Side-chain changes in a minibinder against a TfoX N-terminal domain-containing protein

A surface that mixes nonpolar side chains with arginine and lysine poses a double problem: a binder must cover the oily groups while accommodating the charges beside them. The site considered here, formed largely by strands and loops of a TfoX N-terminal domain-containing protein from Alphaproteobacteria, was of this kind. All complexes were modeled, and all binding outcomes were predicted from them rather than measured.

Target sequence, possibly one domain of the protein: MDDAAIQDLFEGIGQVRTRRMFSGCGVFVGDACFALALRGELYLKVDAASEALFRAAGSTPFTYSRQGREVSLAFWRLPDEALDEPDAAARWGRIALDAARRAKAAKHKPARRPAGRVSAGRASRR

Starting design, an 89-residue minibinder: DEVEEFFERFGDGRLERIVERLIARGLVDEEEFLRRMRRLRRPQQREFLERVSRRLDRLERESGGELDDDDLIDLAWSIEDQLEAAARQ

Predicted complex (target, then binder):
């Protein structure tokens, strides 16, 4: 999916920009990467707050297979309804943007770690 | 493998493991990475590795030592940027 198509798809959430990487590109509002374009598909940022919504819409995480191993990312395929309906694309994009903003806020806060359990881990469960 | 062989020359197992994690997730293409690294001269390869290592250090500090997918994606962008910058020399 090219840059113009991405910008058109998400025009309802504001100024979107793209940044190239090896396998595709990242899609941003400001400094928040809320989507990845990988292998011709678009994947939205998902966290614990939004996962059930994506699952209910029939979405699945990006999964990469190499040498008999599979690894998934916390980026799930854009729900099919968003391809046909600009309002749906904006809704799903805002859900993903909120997830991306939560992730950034969690890293930049001067955090007091709770006694006992570490906060809900993301990377350590992969 | 070829990534392991490349990193042996620099003695940095931490960077090798991180690059292998990126490759395993499809965030970095192994053949493209090696092809682009081979086009750099040794001082450029060393500078590239130092800059990526500094970025990794920063991300580990900000994350409390464990990198998540967002951190790995940030590293993939940094690698792309550094390879592009090196290619312009």
């Amino acid at each position: 999916m090219d840059d113009a198509a991405i910008q058109d798809l998400f025009e309802g959430i504001g100024q979107v920009r793209t940044r190239r990487m090896f396998s595709g590109c990242g899609v941003f509002v400001g400094d928040a990467c809320f989507a990845l374009a990988l292998r011709g598909e678009l994947y939205l940022k998902v966290d614990a707050a939004s996962e059930a919504l994506f699952r209910a819409a029939g979405s699945t995480p990006f999964t990469y297979s190499r040498q008999g191993r599979e690894v998934s990312l916390a980026f799930w395929r854009l729900p099919d309804e968003a391809l046909d309906e600009p309002d749906a694309a904006a809704r799903w994009g805002r859900i993903a943007l909120d997830a991306a903003r939560r992730a950034k806020a969690a890293k930049h806060k001067p955090a007091r770690r709770p006694a006992g359990r570490v906060s809900a881990g993301r990377a350590s469960r992969r | 493998d070829e990534v392991e062989e490349f990193f042996e020359r620099f003695g940095d197992g931490r960077l090798e493991r991180i690059v292998e994690r990126l490759i395993a997730r499809g965030l970095v293409d192994e053949e493209e990475f090696l092809r682009r690294m081979r086009r750099l001269r040794r001082p450029q390869q060393r500078e590239f590795l130092e800059r990526v290592s500094r970025r990794l250090d920063r991300l580990e500090r900000e994350s409390g030592g464990e990198l998540d997918d967002d951190d790995l994606i940030d590293l993939a962008w940094s690698i792309e940027d550094q390879l592009e910058a090196a290619a312009r020399q």

Each trial changed binder residues in the current lead, initially the starting design, and was compared with that lead.

Trial 1 combined A24V/R25G/E80F. In the binder's second helix, A24 grazed target Y64 and V71, and R25 lay against target V71 and L73; in the fifth, E80 rested on target M21 and F22. There was reason to expect much weaker binding, and the changes were dropped. V24 met target Y64 and F80 kept the contacts of E80, but G25 left its predecessor's partners, and binder I23 and E30 lost target R66. Removing the long arginine may have unseated this edge of the interface.

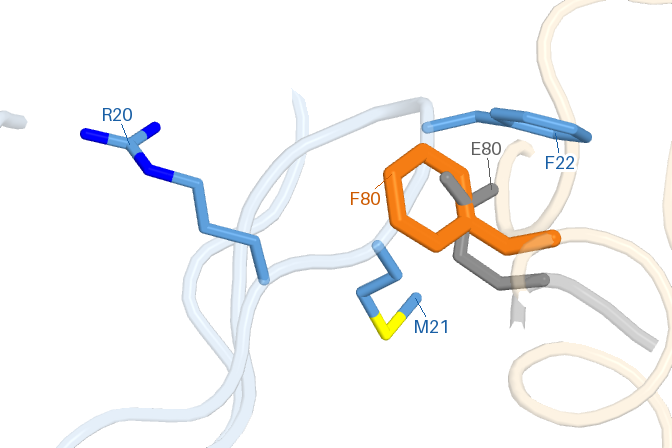
E80F with target R20, M21 and F22; in close-ups the old side chain is gray, the new one orange and the target blue. Only one of the repeated predictions is pictured each time, with dashes for its possible hydrogen bonds; the text follows the consensus of the predictions, so the two can differ.

Trial 2 introduced L27F/E80Q/D81N. Loop residue L27 lightly touched target M21, F22, S23 and L73, E80 lay on target M21 and F22, and D81 formed a salt bridge with target R19. This binder was predicted to stick far less well than the current lead and was discarded. No reliable complex emerged, leaving crowding of the loop and loss of negative charge as unproven explanations.

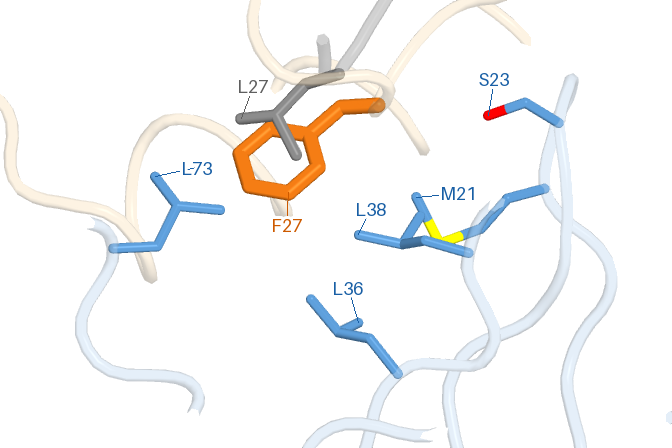
L27F with target M21, S23, L36, L38 and L73.

Trial 3 paired L27Y/D70N, altering the same loop leucine and a fifth-helix aspartate that bridged to target K45. The changes were computed to hinder binding severely and were not kept. The binder could not be placed with confidence. Tyrosine might have been too bulky, and neutral asparagine could not preserve the salt bridge.

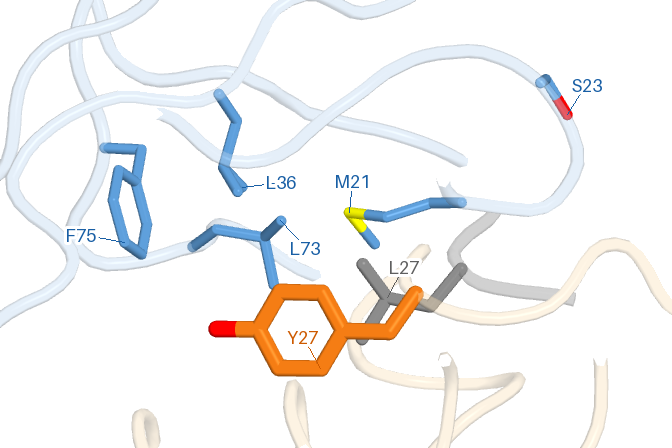
L27Y with target M21, S23, L36, L73 and F75.

Trial 4 tested L27F/R36Q. Besides the light contacts of L27, this affected third-helix R36, which just reached target F22. Much weaker binding was expected, so the lead stood. Again there was no dependable model. An aromatic ring at binder position 27 had now accompanied different partner changes with the same result, suggesting that it fitted poorly.

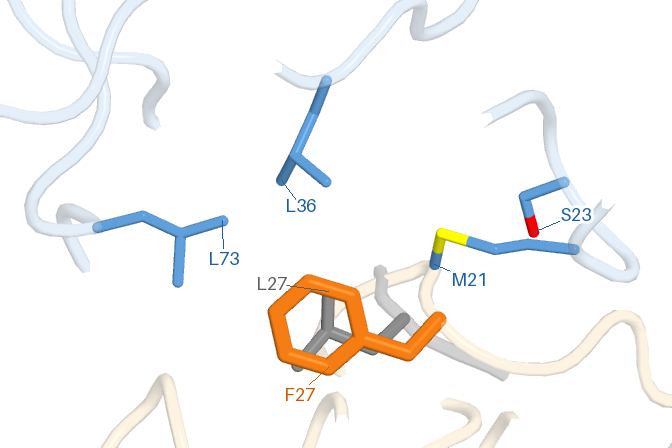
L27F with target M21, S23, L36 and L73.

Trial 5 made E62R/E84F. Fourth-helix E62 skimmed target K107, and fifth-helix E84 had no steady partner. The variant was predicted to hold the target less well and was set aside. R62 still skimmed the lysine, F84 found no partner, and binder W77 lost touch with target G26. Placing a positive charge near lysine may have hurt, though these sparse contacts explained little.

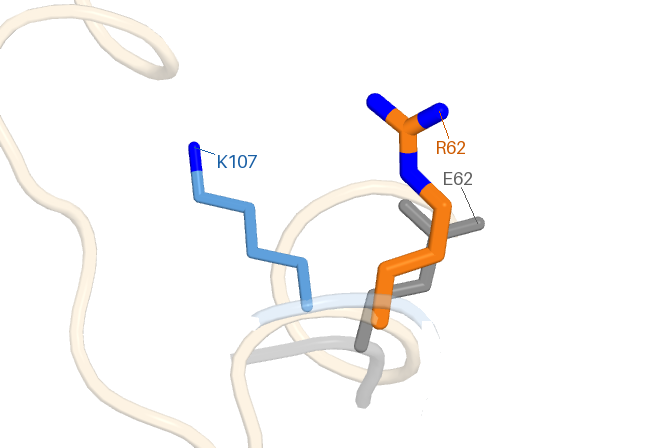
E62R with target K107.

Trial 6 comprised E32Q/D68N/D70G. Third-helix E32 lay against target F22, while loop residue D68 and nearby D70 formed salt bridges with target K107 and K45, respectively. In the prediction these changes greatly hindered binding, and they were abandoned. No trustworthy arrangement was found. Removing the partners of both lysines was a plausible cause, and glycine could also have loosened the helix.

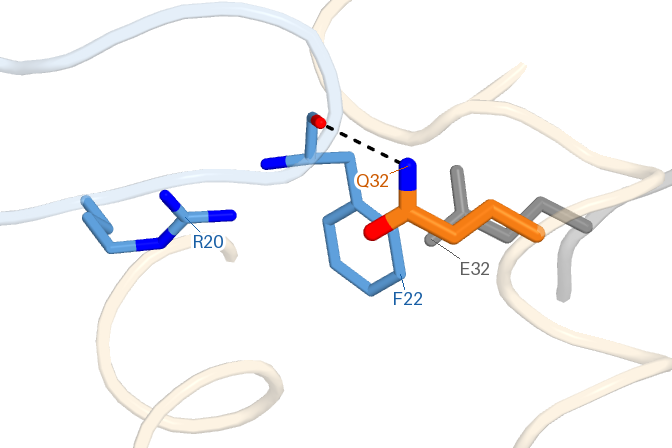
E32Q with target R20 and F22.

Trial 7 applied E32Q/E62N/D69A. E32 touched target F22 and E62 grazed target K107; D69, early in the fifth helix, leaned on target L73 and hydrogen-bonded to the backbone of target A74. There were grounds to expect far weaker binding, and the lead was unchanged. The complex was too uncertain to interpret, although alanine could not make that hydrogen bond and every change removed an acid facing a basic site.

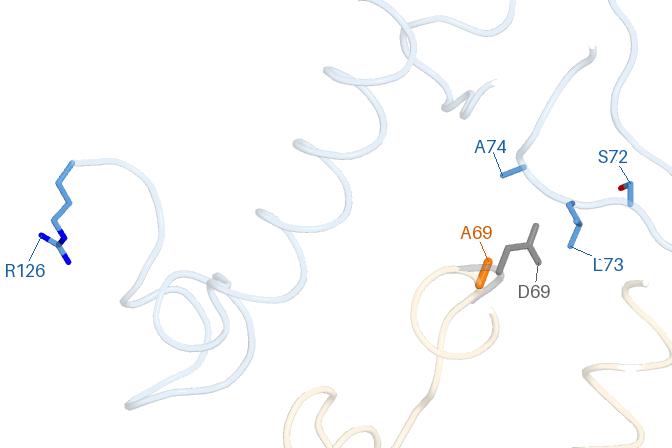
D69A with target S72, L73, A74 and R126.

Trial 8 brought together D68Y/I73V/A76W. D68 paired with target K107; along the fifth helix, I73 nestled against target L36 and F75, and A76 brushed target M21 and F22. This binder was predicted to attach much more poorly and was rejected. Without a credible model, a lost salt bridge, reduced nonpolar contact and an oversized tryptophan all remained possible causes.

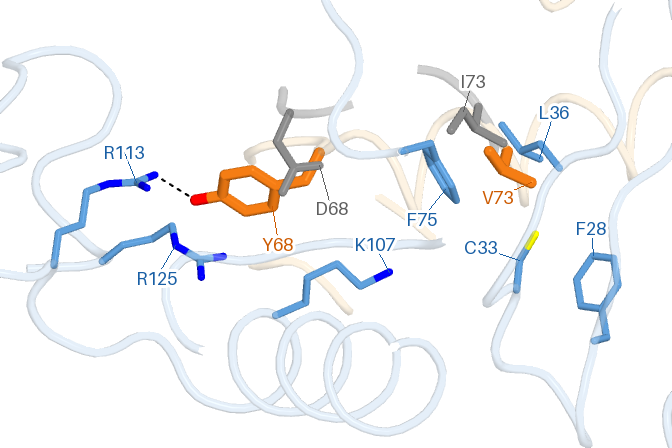
I73V and D68Y with target F28, C33, L36, F75, K107, R113 and R125.

Trial 9 examined A24R/L27T/E66Y. A24 made slight contact with target Y64 and V71, L27 with target M21, F22, S23 and L73, and loop residue E66 had no consistent contact. The set was computed to impair binding greatly and was not adopted. Its placement was unresolved. Threonine is smaller than leucine, so if position 27 was responsible, bulk alone could not explain its sensitivity.

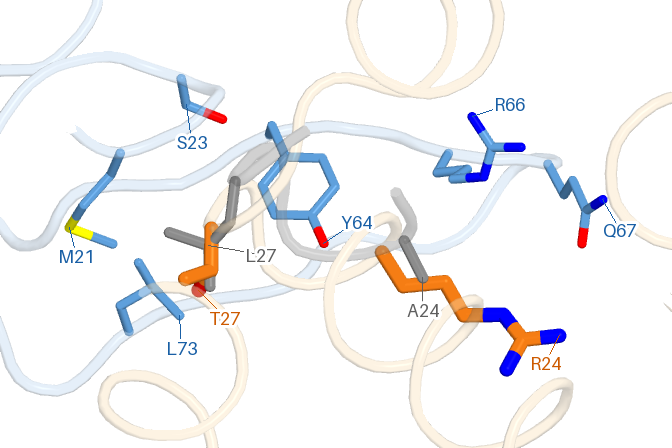
L27T and A24R with target M21, S23, Y64, R66, Q67 and L73.

Trial 10 introduced R25Q/V28L. R25 lay across target V71 and L73, and loop residue V28 against target F22. Binding was expected to be much weaker, and neither change was retained. L28 stayed on target F22, but Q25 moved to target Y64, gaining a hydrogen bond, and binder A24 settled there too. As in trial 1, binder I23 and E30 lost target R66, suggesting that arginine at position 25 helped hold this region in register.

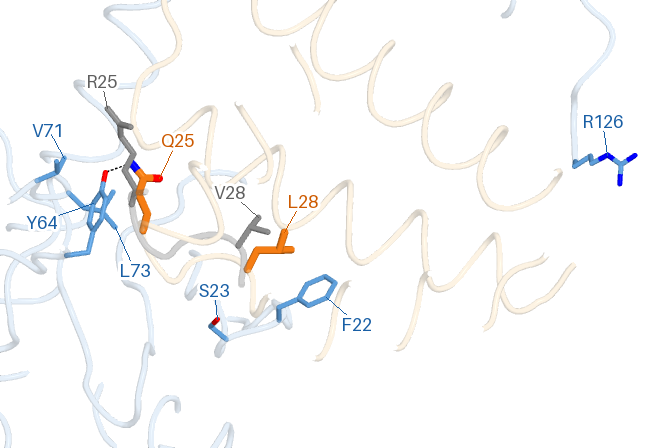
R25Q and V28L with target F22, S23, Y64, V71, L73 and R126.

Trial 11 tested E80P/E84Q in the fifth helix, where E80 rested on target M21 and F22 and E84 lacked a stable partner. The binder was predicted to stick far less well than the current lead, which was kept. P80 touched the same residues and Q84 remained free, so the contacts offered no explanation. Proline, which lacks a backbone amide hydrogen, may have distorted the helix.

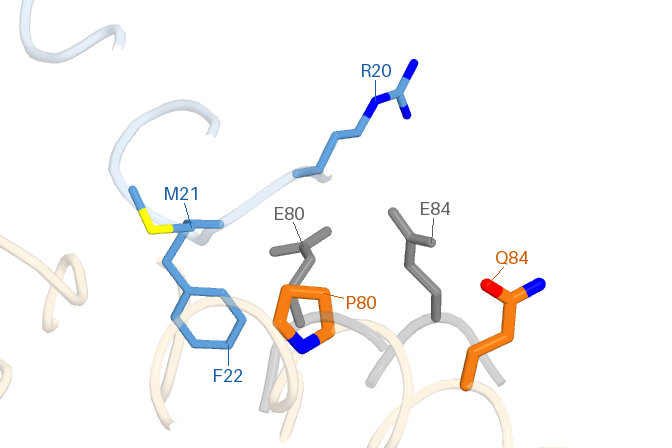
E80P and E84Q with target R20, M21 and F22.

Trial 12 combined W77E/E80F. Fifth-helix W77 spread over target R19, M21, G26, F28 and C33, and E80 lay on target M21 and F22. The pair was predicted to help binding, and this design became the current lead. E77 stayed against target R19, M21 and F28, adding a salt bridge to R19 and a hydrogen bond to the backbone of target G26. F80 covered target R20, M21 and F22. Binder D74 also bridged to target R19, although binder R55 drew near that like charge and binder L83 eased off target F22. Better charge pairing and aromatic cover probably contributed, and phenylalanine at 80 now seemed an unlikely culprit in trial 1.

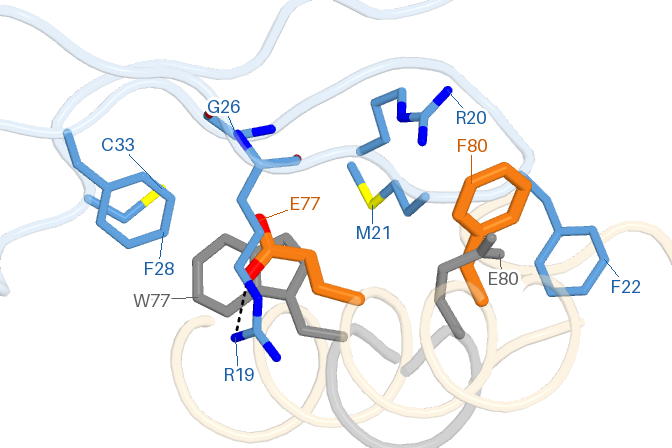
W77E and E80F with target R19, R20, M21, F22, G26, F28 and C33.

Trial 13 made E77K/S78E/F80W. E77 held its salt bridge to target R19 and hydrogen bond to target G26, S78 grazed target R19, and F80 covered target R20 through F22. There was reason to expect weaker binding, and the changes were dropped. W80 kept the same partners and E78 had none, while K77 put a positive charge beside target R19 and binder D74 lost its bridge there. Repulsion was a likely contributor.

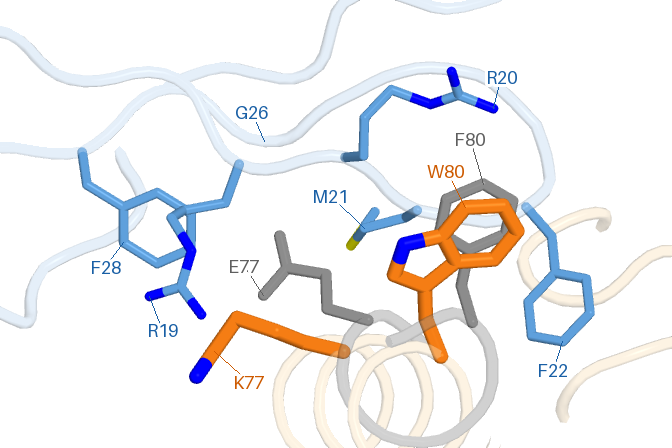
E77K and F80W with target R19, R20, M21, F22, G26 and F28.

Trial 14 paired F33A/D74E. Third-helix F33 pressed on target F22, and fifth-helix D74 bridged to target R19. The variant was predicted to hold less well than the current lead and was discarded. A33 still reached target F22, as now did binder L83, but E74 had no lasting contact. Either the smaller nonpolar surface or the missing salt bridge could have been responsible.

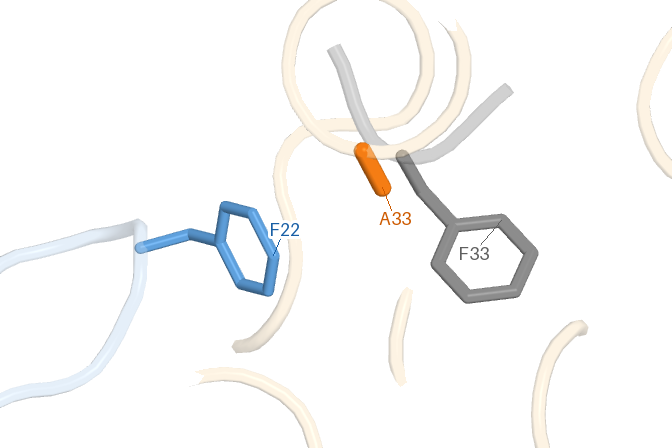
F33A with target F22.

Trial 15 applied I73M/E84Y. I73 sat against target L36 and F75, and E84 just reached target R20. The changes were computed to hinder binding greatly and were not kept. No reliable complex was obtained. Together with trial 8, this hinted that the shape of isoleucine suited its nonpolar patch, although neither trial isolated it.

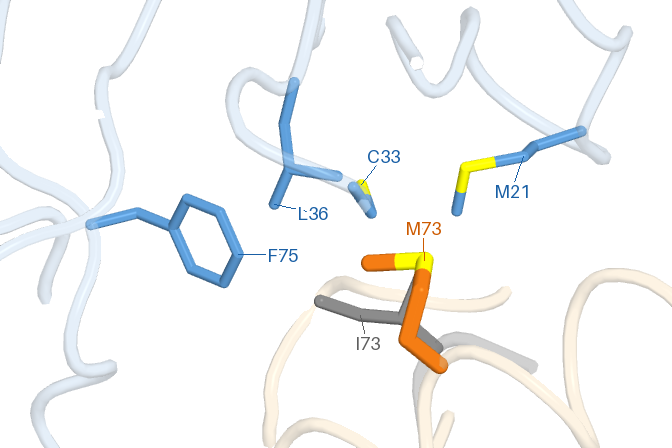
I73M with target M21, C33, L36 and F75.

Trial 16 comprised E77L/D81E/L83M, all in the fifth helix. E77 and D81 formed salt bridges with target R19, E77 also contacted target M21, G26 and F28, and L83 brushed target F22. Stronger binding was expected, and the variant became the current lead. L77 lay against target R19, M21 and F28, E81 preserved its bridge, and M83 settled on target F22. The backbones of binder V28 and D29 gained hydrogen bonds to target S23. However, binder D74 lost its bridge, binder D69 lost its hydrogen bond, and binder R36 approached the like-charged target R20. Added nonpolar contact apparently compensated, with E81 still answering the charge of target R19.

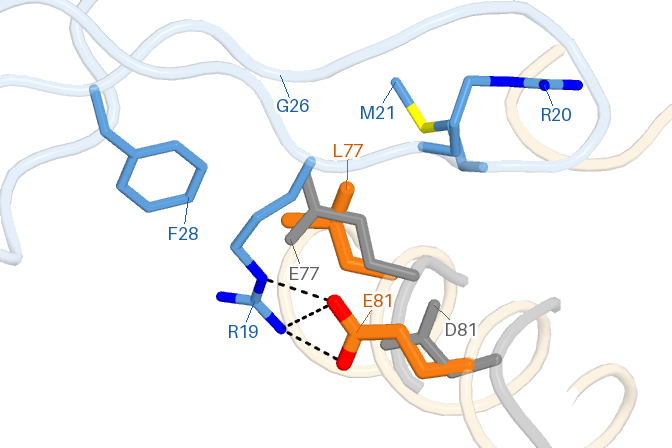
E77L and D81E with target R19, R20, M21, G26 and F28.

Trial 17 introduced E50R/S78A/I79M. Fourth-helix E50 had no steady partner; in the fifth helix, S78 grazed target R19 and I79 rested on target F22. This binder was predicted to stick better and replaced the current lead. The new side chains kept the same pattern of contacts, while binder L27 left target M21 and the recent hydrogen bonds to target S23 gave way to simple contact by binder D29. The contacts did not explain the gain; alanine's preference for helices or methionine's flexibility may have contributed.

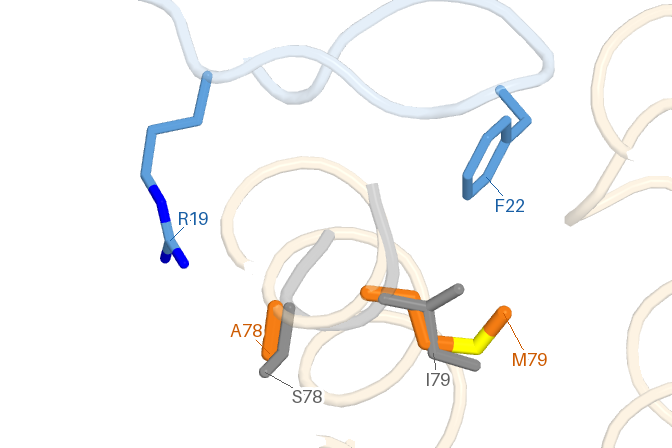
I79M and S78A with target R19 and F22.

Trial 18 tested I23G/A24P/R36A. I23 leaned on target R66, A24 skimmed target Y64, R66 and V71, and R36 touched target F22 near the positive target R20. The set was predicted to hinder binding and was dropped. A36 kept contact with target F22 without the repulsion, but G23 lost its partner and P24 only grazed target Y64 and S65. Binder E30, L27 and M79 lost target R66, L73 and F22, respectively, although binder D69 regained target L73. Glycine and proline probably destabilized the end of the second helix.

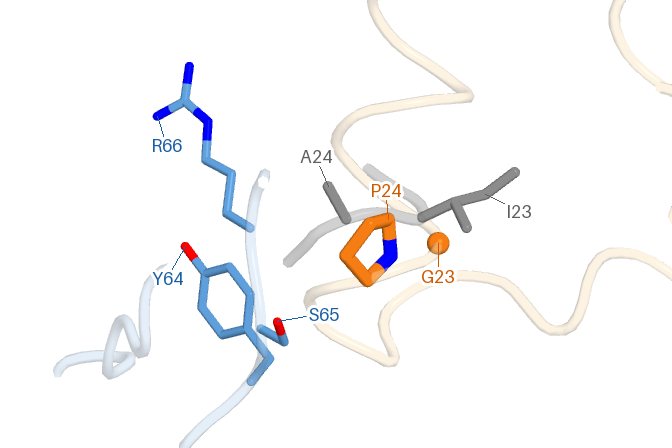
A24P and I23G with target Y64, S65 and R66.

The best design overall came from trial 17 and differed from the start by E50R/W77L/S78A/I79M/E80F/D81E/L83M. It was predicted to bind far better than the starting design, with a confidently modeled interface.

Final sequence: DEVEEFFERFGDGRLERIVERLIARGLVDEEEFLRRMRRLRRPQQREFLRRVSRRLDRLERESGGELDDDDLIDLALAMFEQMEAAARQ

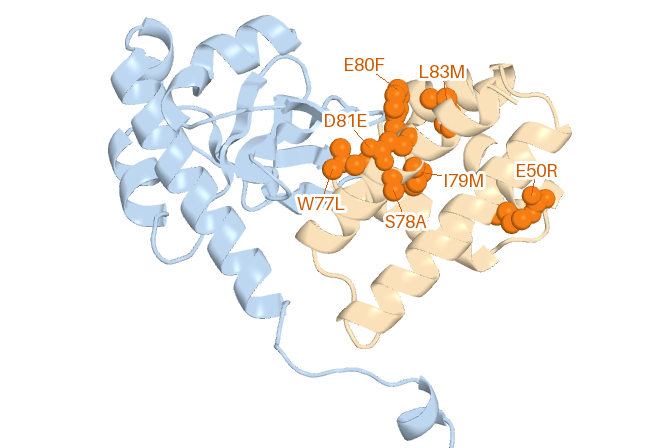
The final complex, with the target pale blue, the binder pale orange and side chains that differ from the start as orange spheres.

The predictions favored nonpolar cover for target M21, F22 and F28, bordered by acids, although no change was tested alone. The binder's fifth helix carried much of this cover through leucine at 77, phenylalanine at 80 and methionines at 79 and 83, with I73 against target L36 and F75. Binder V28, E32 and F33 helped enclose target F22. The favored charge pairs joined binder E81 to target R19, D70 to target K45, D68 and D71 to target K107, and E20 and E30 to target R66. At the edge, the models favored keeping binder I23 against target R66, R25 against target V71 and L73, and L27 in the loop whose backbone hydrogen-bonded to target S23.

The predictions argued against designs that neutralized the acids at binder positions 68 and 70, put lysine at 77 beside target R19, replaced R25, L27 or I73, or introduced proline or glycine into the contacting helices.